The surface this binder covered ran from the target's N-terminal loop, across a set of strands and an acidic turn, to a largely nonpolar loop and the C-terminal end. The target was the acetyl-CoA carboxylase carboxyl transferase subunit beta from bacteria, possibly just one domain of it. The binder, a 92-residue miniprotein, met it with its first and third helices. All structures and binding outcomes here were computed, not measured.

Target sequence: MEGSVPRTIQAACAVIQREDGAILMVKRLNPPEAGLWSVPGGKVDPGESLRDAAAREAFEETGLRVEVGQRLWTAQLAWDDDIVYELHDFAASPIGGVLQAGDDAAEVRWVPADQISSMPLVAALLDHLRAAGLAPRR

Starting binder: SPEAEERLRQIYVVQEAQQLRLMVGYMGRLRQYFGLEDPEIEGAIEQAAAFRAALVGGAPLTLDEIIDRYSETARAYAPVVEKYKRRKEAQQ

Structure prediction before any mutation:
């Protein structure tokens, strides 16, 4: 019976914003989101806080160390027939490191706020960014 | 450009139709597992299924309409997932 109910997995993401408003985006390498752009993030490790997970994933995927701020939104991402991710997206600022794509990212890029809507983003991300004031409304 | 916007629209149609299929399946399984007769869950299922049918059927939706309607659907879906979490926690 429990095998028929999808698992909820906790994930944390960092919306890293530079002083000029550009947002650090990661082009996904692996299915089902291969070729789509998202923000750095991933599963929370056992015993890890959401904020620590956001910072760790930012470093692993982009090479940047960040200061993690307030939570911007929570989202539910349907992943496959058995898994739903609960995503916790935090504001973040770069404080060090050298930008480079990690193992599970095809590319990392600073994207100016006014160019975000022209990118093929993962589901719902554009609406969340707009609602948070981080991308221009249409 | 109109050509770039149309290319992006097609990507979102494919991506969101798949997400909506998964949402409908999840909500249906939660309803079945917990034996819930809940108008909120039924409404969320109907909303997601109708939107997916429109996408798959080629409804002439603009990119902005697709983004907006998906966001509305996701907002209806989130409370259903939260009900699952509360019910599962209560079983411990």
């Amino acid at each position: 019976m429990e095998g028929s109910v999808p698992r909820t997995i906790q994930a944390a993401c960092a919306v890293i914003q530079r002083e000029d408003g550009a947002i650090l985006m990661v082009k996904r390498l692996n299915p089902p989101e291969a070729g789509l752009w998202s923000v750095p993030g991933g599963k929370v490790d056992p015993g890890e806080s959401l904020r620590d997970a956001a910072a760790r994933e930012a470093f692993e995927e982009t090479g940047l160390r960040v200061e993690v701020g307030q939570r911007l939104w929570t989202a539910q991402l349907a992943w496959d027939d058995d898994i739903v991710y609960e995503l916790h997206d935090f504001a973040a600022s770069p404080i060090g490191g050298v930008l480079q794509a990690g193992d599970d990212a095809a590319e990392v890029r600073w994207v100016p706020a006014d160019q975000i809507s022209s990118m093929p983003l993962v589901a719902a991300l554009l609406d969340h960014l707009r609602a948070a004031g981080l991308a221009p409304r249409r | 450009s109109p050509e770039a916007e149309e290319r992006l629209r097609q990507i979102y149609v494919v991506q969101e139709a798949q997400q909506l299929r998964l949402m409908v399946g999840y909500m249906g399984r939660l309803r079945q597992y917990f034996g819930l007769e809940d108008p909120e869950i039924e409404g969320a299922i109907e909303q997601a299924a109708a939107f997916r049918a429109a996408l798959v059927g080629g409804a002439p939706l603009t990119l902005d309409e697709i983004i907006d309607r998906y966001s509305e659907t996701a907002r209806a879906y989130a409370p259903v997932v939260e009900k699952y979490k509360r019910r599962k926690e209560a079983q411990q």

Each step made one mutation in the reference, meaning the best binder so far, which was initially the starting design.

## Step 1: position 30

We begin with L to K at position 30, in the binder's first helix, where leucine grazed target V5 and P6. The mutation was predicted to reduce binding sharply and was dropped. No reliable pose emerged, perhaps because a charge suited these nonpolar neighbours poorly.

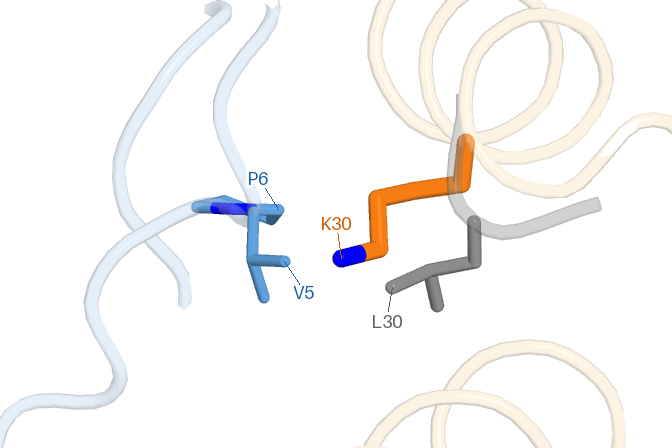
L to K at position 30 beside target V5 and P6, with the old side chain gray, the new one orange and target residues blue. These views use one predicted model apiece and draw its polar contacts as dashes; the description keeps to bonds found in a majority of the models.

## Step 2: position 8

Next came L to V at position 8, in the first helix, where leucine rested on target S118 and P120. In this model, the mutation appeared to leave the binder worse at binding, so leucine stayed. Valine kept P120 but lost S118, probably for lack of reach, and a new salt bridge from binder R75 to target D127 did not compensate.

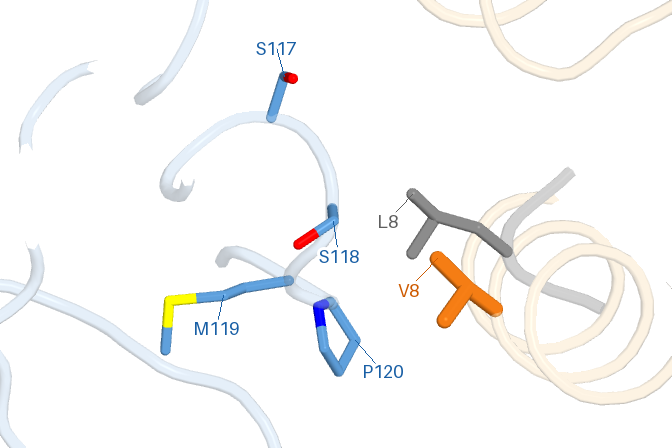
L to V at position 8, with target S118 and P120.

## Step 3: position 67

In the third helix, I to N at position 67 replaced a side chain that brushed target L126. Predicted affinity fell steeply, and isoleucine was retained. The complex had no dependable pose. So light a contact hardly explains that, though isoleucine may also have supported the binder's fold.

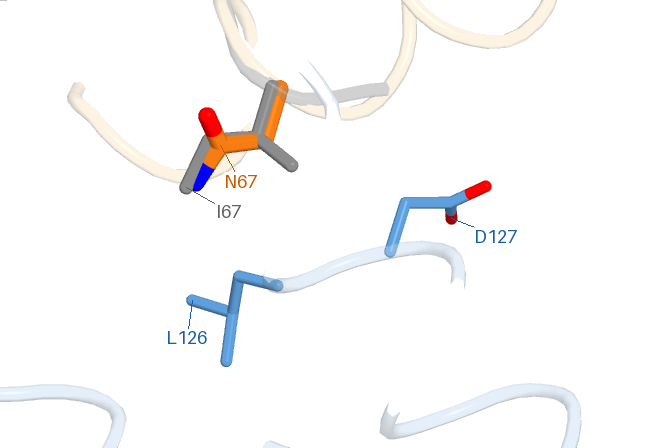
L126 and D127 of the target, with I to N at position 67 laid onto the reference pose.

## Step 4: position 30

L to R at position 30 returned to the leucine bordering target V5 and P6. This variant was predicted to be a much weaker binder than the reference and was discarded. It could not be placed confidently. Like lysine, arginine brought a long, charged chain to a nonpolar spot.

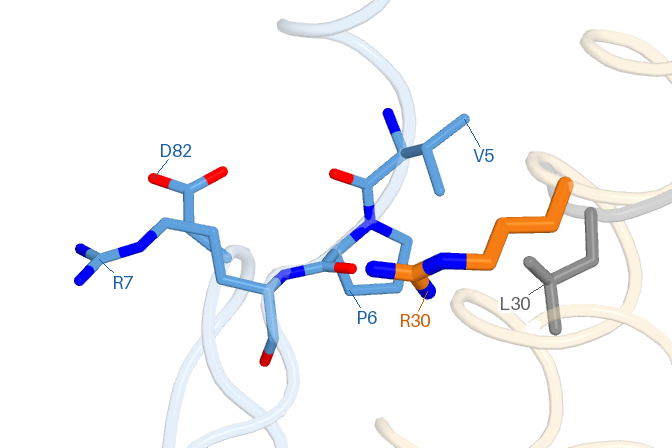
L to R at position 30, laid onto the reference pose near target V5, P6 and R7.

## Step 5: position 30

L to M at position 30 offered target V5 and P6 a different nonpolar neighbour. Against the reference, it likely lost on binding by a wide margin, and leucine remained. Again the pose was uncertain. Charge therefore could not explain all three replacements, and leucine's compact, branched shape may have mattered.

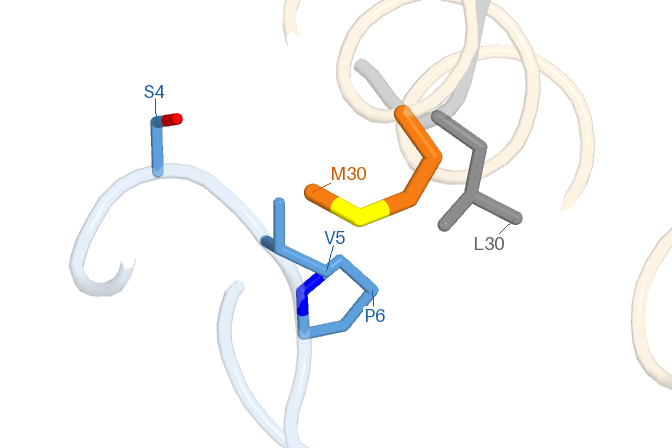
L to M at position 30, laid onto the reference pose near target V5 and P6.

## Step 6: position 64

D to S at position 64 changed a third-helix aspartate that lay against target R138. The mutation greatly reduced predicted binding and was set aside. No convincing pose was found, plausibly because the arginine had lost an oppositely charged neighbour.

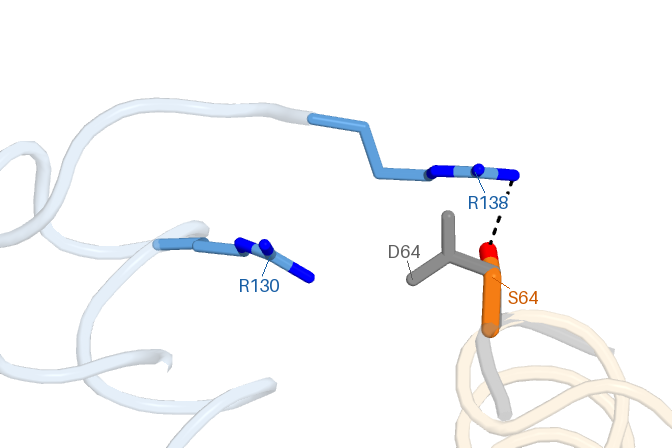
D to S at position 64, with target R130 and R138.

## Step 7: position 19

Q to Y at position 19, in the first helix, replaced a glutamine that touched target A78 and hydrogen bonded to its backbone. The modelled binder appeared far worse at binding, so glutamine stayed. Its placement was unresolved, and the ring may have been too bulky so near the strand.

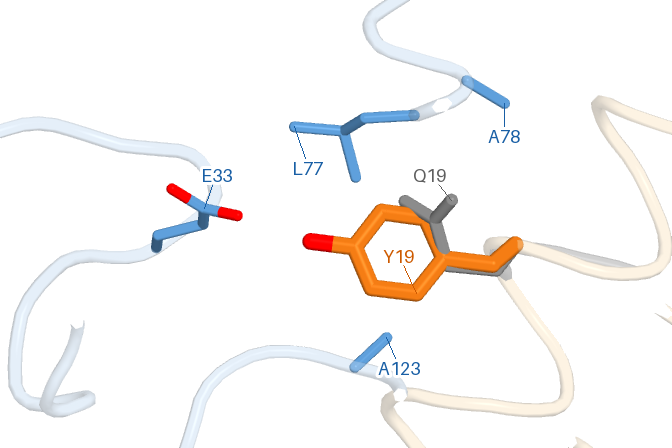
Q to Y at position 19, laid onto the reference pose near target L77 and A78.

## Step 8: position 64

D to Q at position 64 put a longer, neutral side chain where aspartate met target R138. Computed affinity went far down, and the mutation was dropped. There was no trustworthy pose, suggesting that an amide could not stand in for the charge.

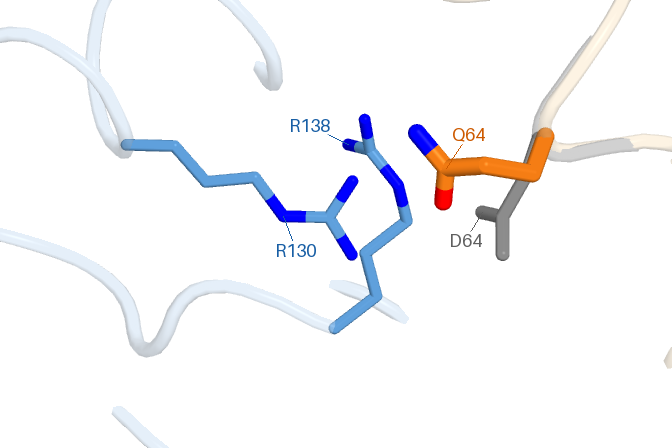
D to Q at position 64, laid onto the reference pose near target R130 and R138.

## Step 9: position 33

Y to L at position 33 replaced a first-helix ring lying on target M1 and V5. The variant was predicted to bind much more weakly than the reference, so tyrosine remained. It found no clear pose, and leucine perhaps offered the N-terminal loop too little flat surface.

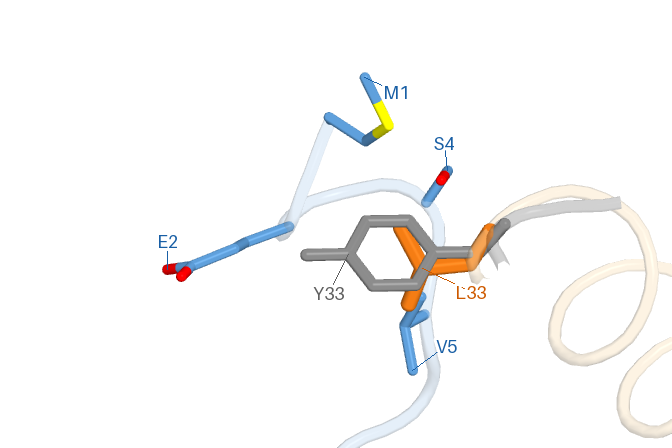
Y to L at position 33, laid onto the reference pose near target M1 and V5.

## Step 10: position 22

L to V at position 22 shortened a first-helix side chain nestled against target A78, D80 and D81. Against the reference, it likely lost heavily on binding and was discarded. The pose was unreliable. Valine has less reach, and its branching next to the backbone tends to disfavor helices, so either could have contributed.

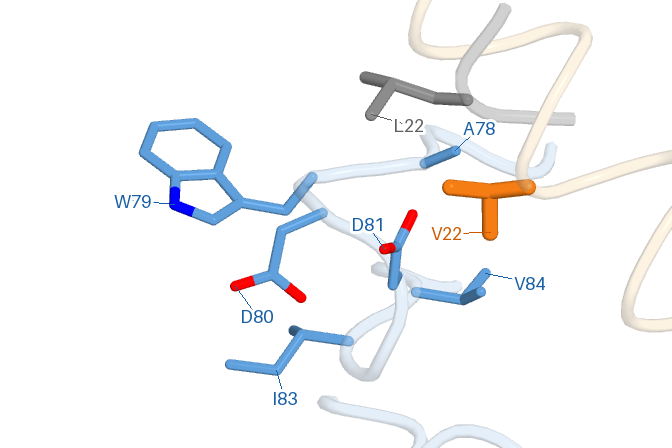
L to V at position 22, with target A78, D80 and D81.

## Step 11: position 16

E to D at position 16 shortened a first-helix glutamate with no lasting target contact. The mutation was predicted to reduce binding severely, and glutamate stayed. No confident placement emerged, a result the contacts did not explain.

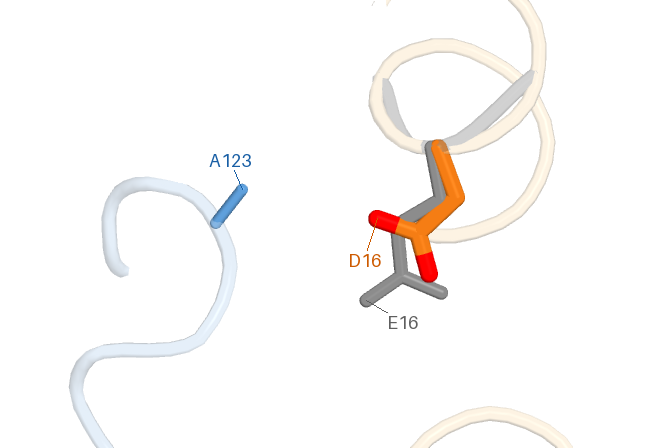
E to D at position 16, laid onto the reference pose near target A123.

## Step 12: position 77

Y to F at position 77 removed the hydroxyl from a third-helix ring resting on target Q76. In this model, the binder appeared far better at binding, and the variant became the reference. F77 kept Q76 and added target A78 and V84, suggesting that a ring without a polar tip settled more easily onto this nonpolar patch.

The first helix adjusted too. Binder L22 traded target D80 for W79, while binder Y26 gained contact with target D82 and a hydrogen bond to the R7 backbone. Binder Q19 no longer rested on target A78, and binder R21 lost its salt bridge to target D81.

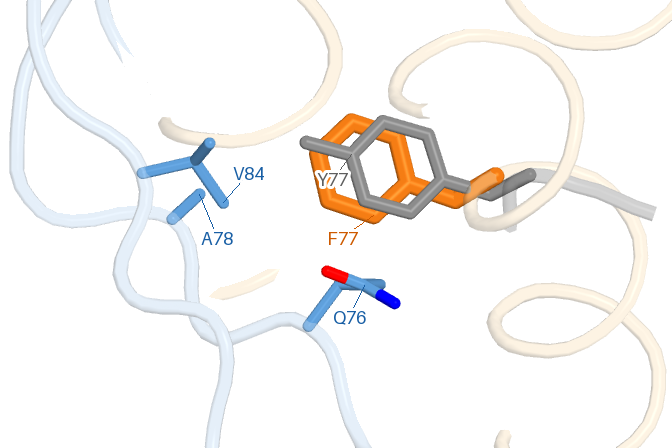
Y to F at position 77, with target Q76, A78 and V84.

## Step 13: position 82

E to Q at position 82 neutralized a third-helix glutamate close to the like-charged target E86. Predicted affinity stayed about level, so the reference stood. Glutamine hydrogen bonded to E86, but the original repulsion had apparently cost little, perhaps because binder K85 offset it.

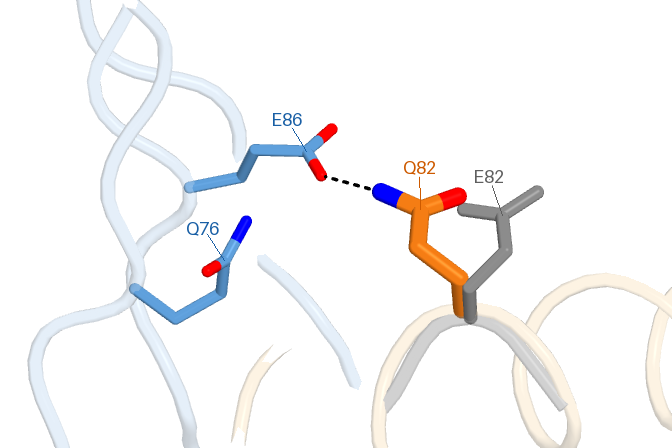
E to Q at position 82, with target Q76 and E86.

## Step 14: position 15

Q to S at position 15 shortened a first-helix glutamine that touched target L36, V122 and A123 and hydrogen bonded to the backbone of L121 and A123. This variant was predicted to be much weaker than the reference and was dropped. Serine only skimmed L36, the pose shifted, and binder F77 lost target A78. Glutamine's reach to that backbone probably held the helix in register.

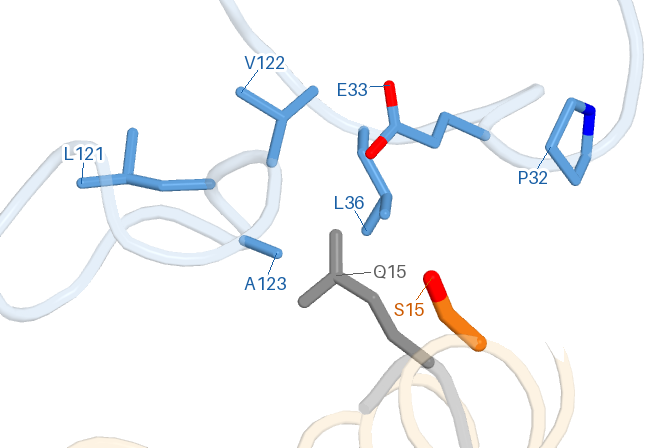
Q to S at position 15, with target L36, L121, V122 and A123.

## Step 15: position 29

R to S at position 29 replaced a first-helix arginine that hydrogen bonded to the target's S4 backbone, lay against D81 and formed a salt bridge with D82. Against the reference, it likely lost substantially on binding, so arginine stayed. No firm pose remained, presumably because serine lacked the length and charge to link the two loops.

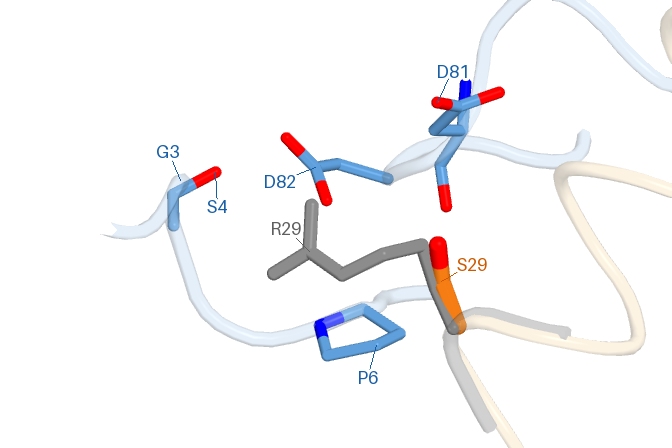
R to S at position 29, laid onto the reference pose near target S4, D81 and D82.

## Step 16: position 33

Y to F at position 33 took the hydroxyl off a ring now lying on target V5 and P6. The mutation did not appreciably alter predicted binding and was not adopted. Phenylalanine kept both contacts. Taken with the leucine result, this suggested that the ring mattered more than the hydroxyl.

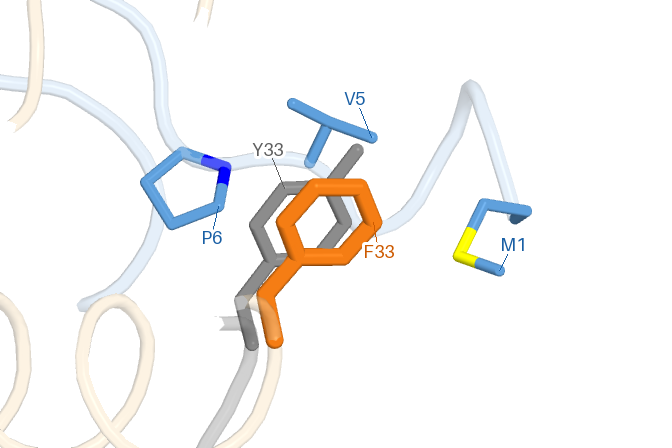
Y to F at position 33, with target V5 and P6.

## Step 17: position 64

D to N at position 64 kept the size but removed the charge of the residue against target R138. The modelled binder appeared much worse at binding, and aspartate stayed. Asparagine made no lasting contact. Binder R21 and L22 regained target D81 and D80, but binder L8, I11 and Y12 lost contacts along target S118 to P120. All three neutral replacements thus pointed to a need for negative charge.

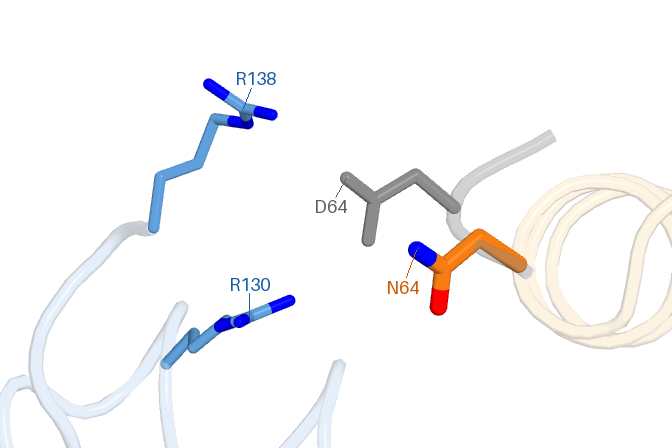
D to N at position 64, with target R130 and R138.

## Step 18: position 22

L to T at position 22 put a small polar residue where leucine sat on target A78 and W79. Computed affinity dropped a long way, and leucine was kept. The pose was again doubtful. Threonine shares valine's short, branched shape, so the same problems probably applied.

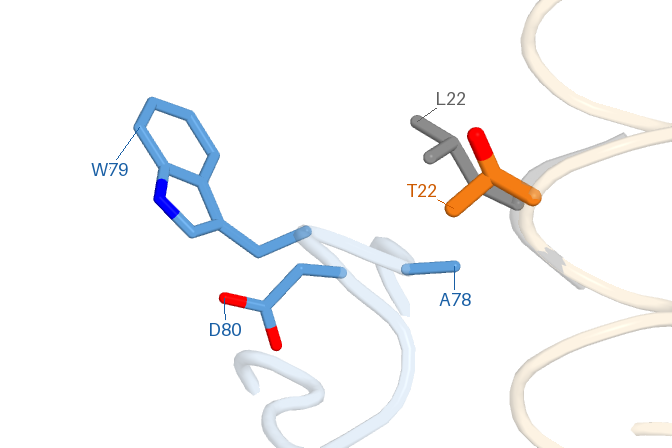
L to T at position 22, laid onto the reference pose near target A78 and W79.

## Step 19: position 16

E to N at position 16 placed a neutral amide where glutamate had no steady partner. The variant was predicted to be a stronger binder than the reference and replaced it. N16 lightly touched target A123, and binder R29 gained contact with target P6. These small changes explained little, but since the similarly sized aspartate had fared so poorly, losing the charge may have been what helped.

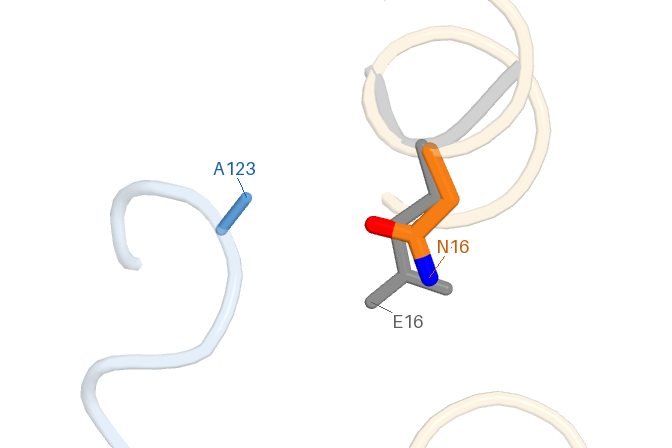
E to N at position 16, with target A123.

## What this target wants

The best design carried Y to F at position 77 and E to N at position 16. It had a confidently modelled interface and was predicted to bind far better than the start.

Final binder: SPEAEERLRQIYVVQNAQQLRLMVGYMGRLRQYFGLEDPEIEGAIEQAAAFRAALVGGAPLTLDEIIDRYSETARAFAPVVEKYKRRKEAQQ

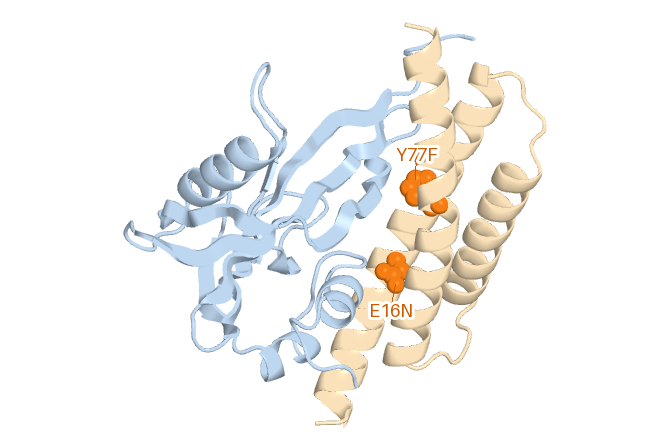
The whole final complex, with the target pale blue, the binder pale orange and side chains that differ from the start as orange spheres.

Along the binder's first helix, the predictions favored L8 against target S118 and P120, Q15 reaching the target's L121 and A123 backbone, and L22 on target A78 and W79. They also favored neutral asparagine at 16, glutamine over tyrosine at 19, arginine at 29 for target D82, and leucine at 30 with an aromatic ring at 33 for target V5 and P6. Binder Y26 made broad contacts but was never varied.

On the third helix, they favored phenylalanine at 77 over target Q76, A78 and V84, isoleucine over asparagine at 67, and aspartate at 64, which ended in a salt bridge with target R138. Position 82 accepted glutamate or glutamine.

The predictions argued against shortening binder residues 8, 15, 22 or 29, putting aspartate at 16, neutralizing 64, removing the ring at 33, or assuming that a light contact such as L30 was free to change.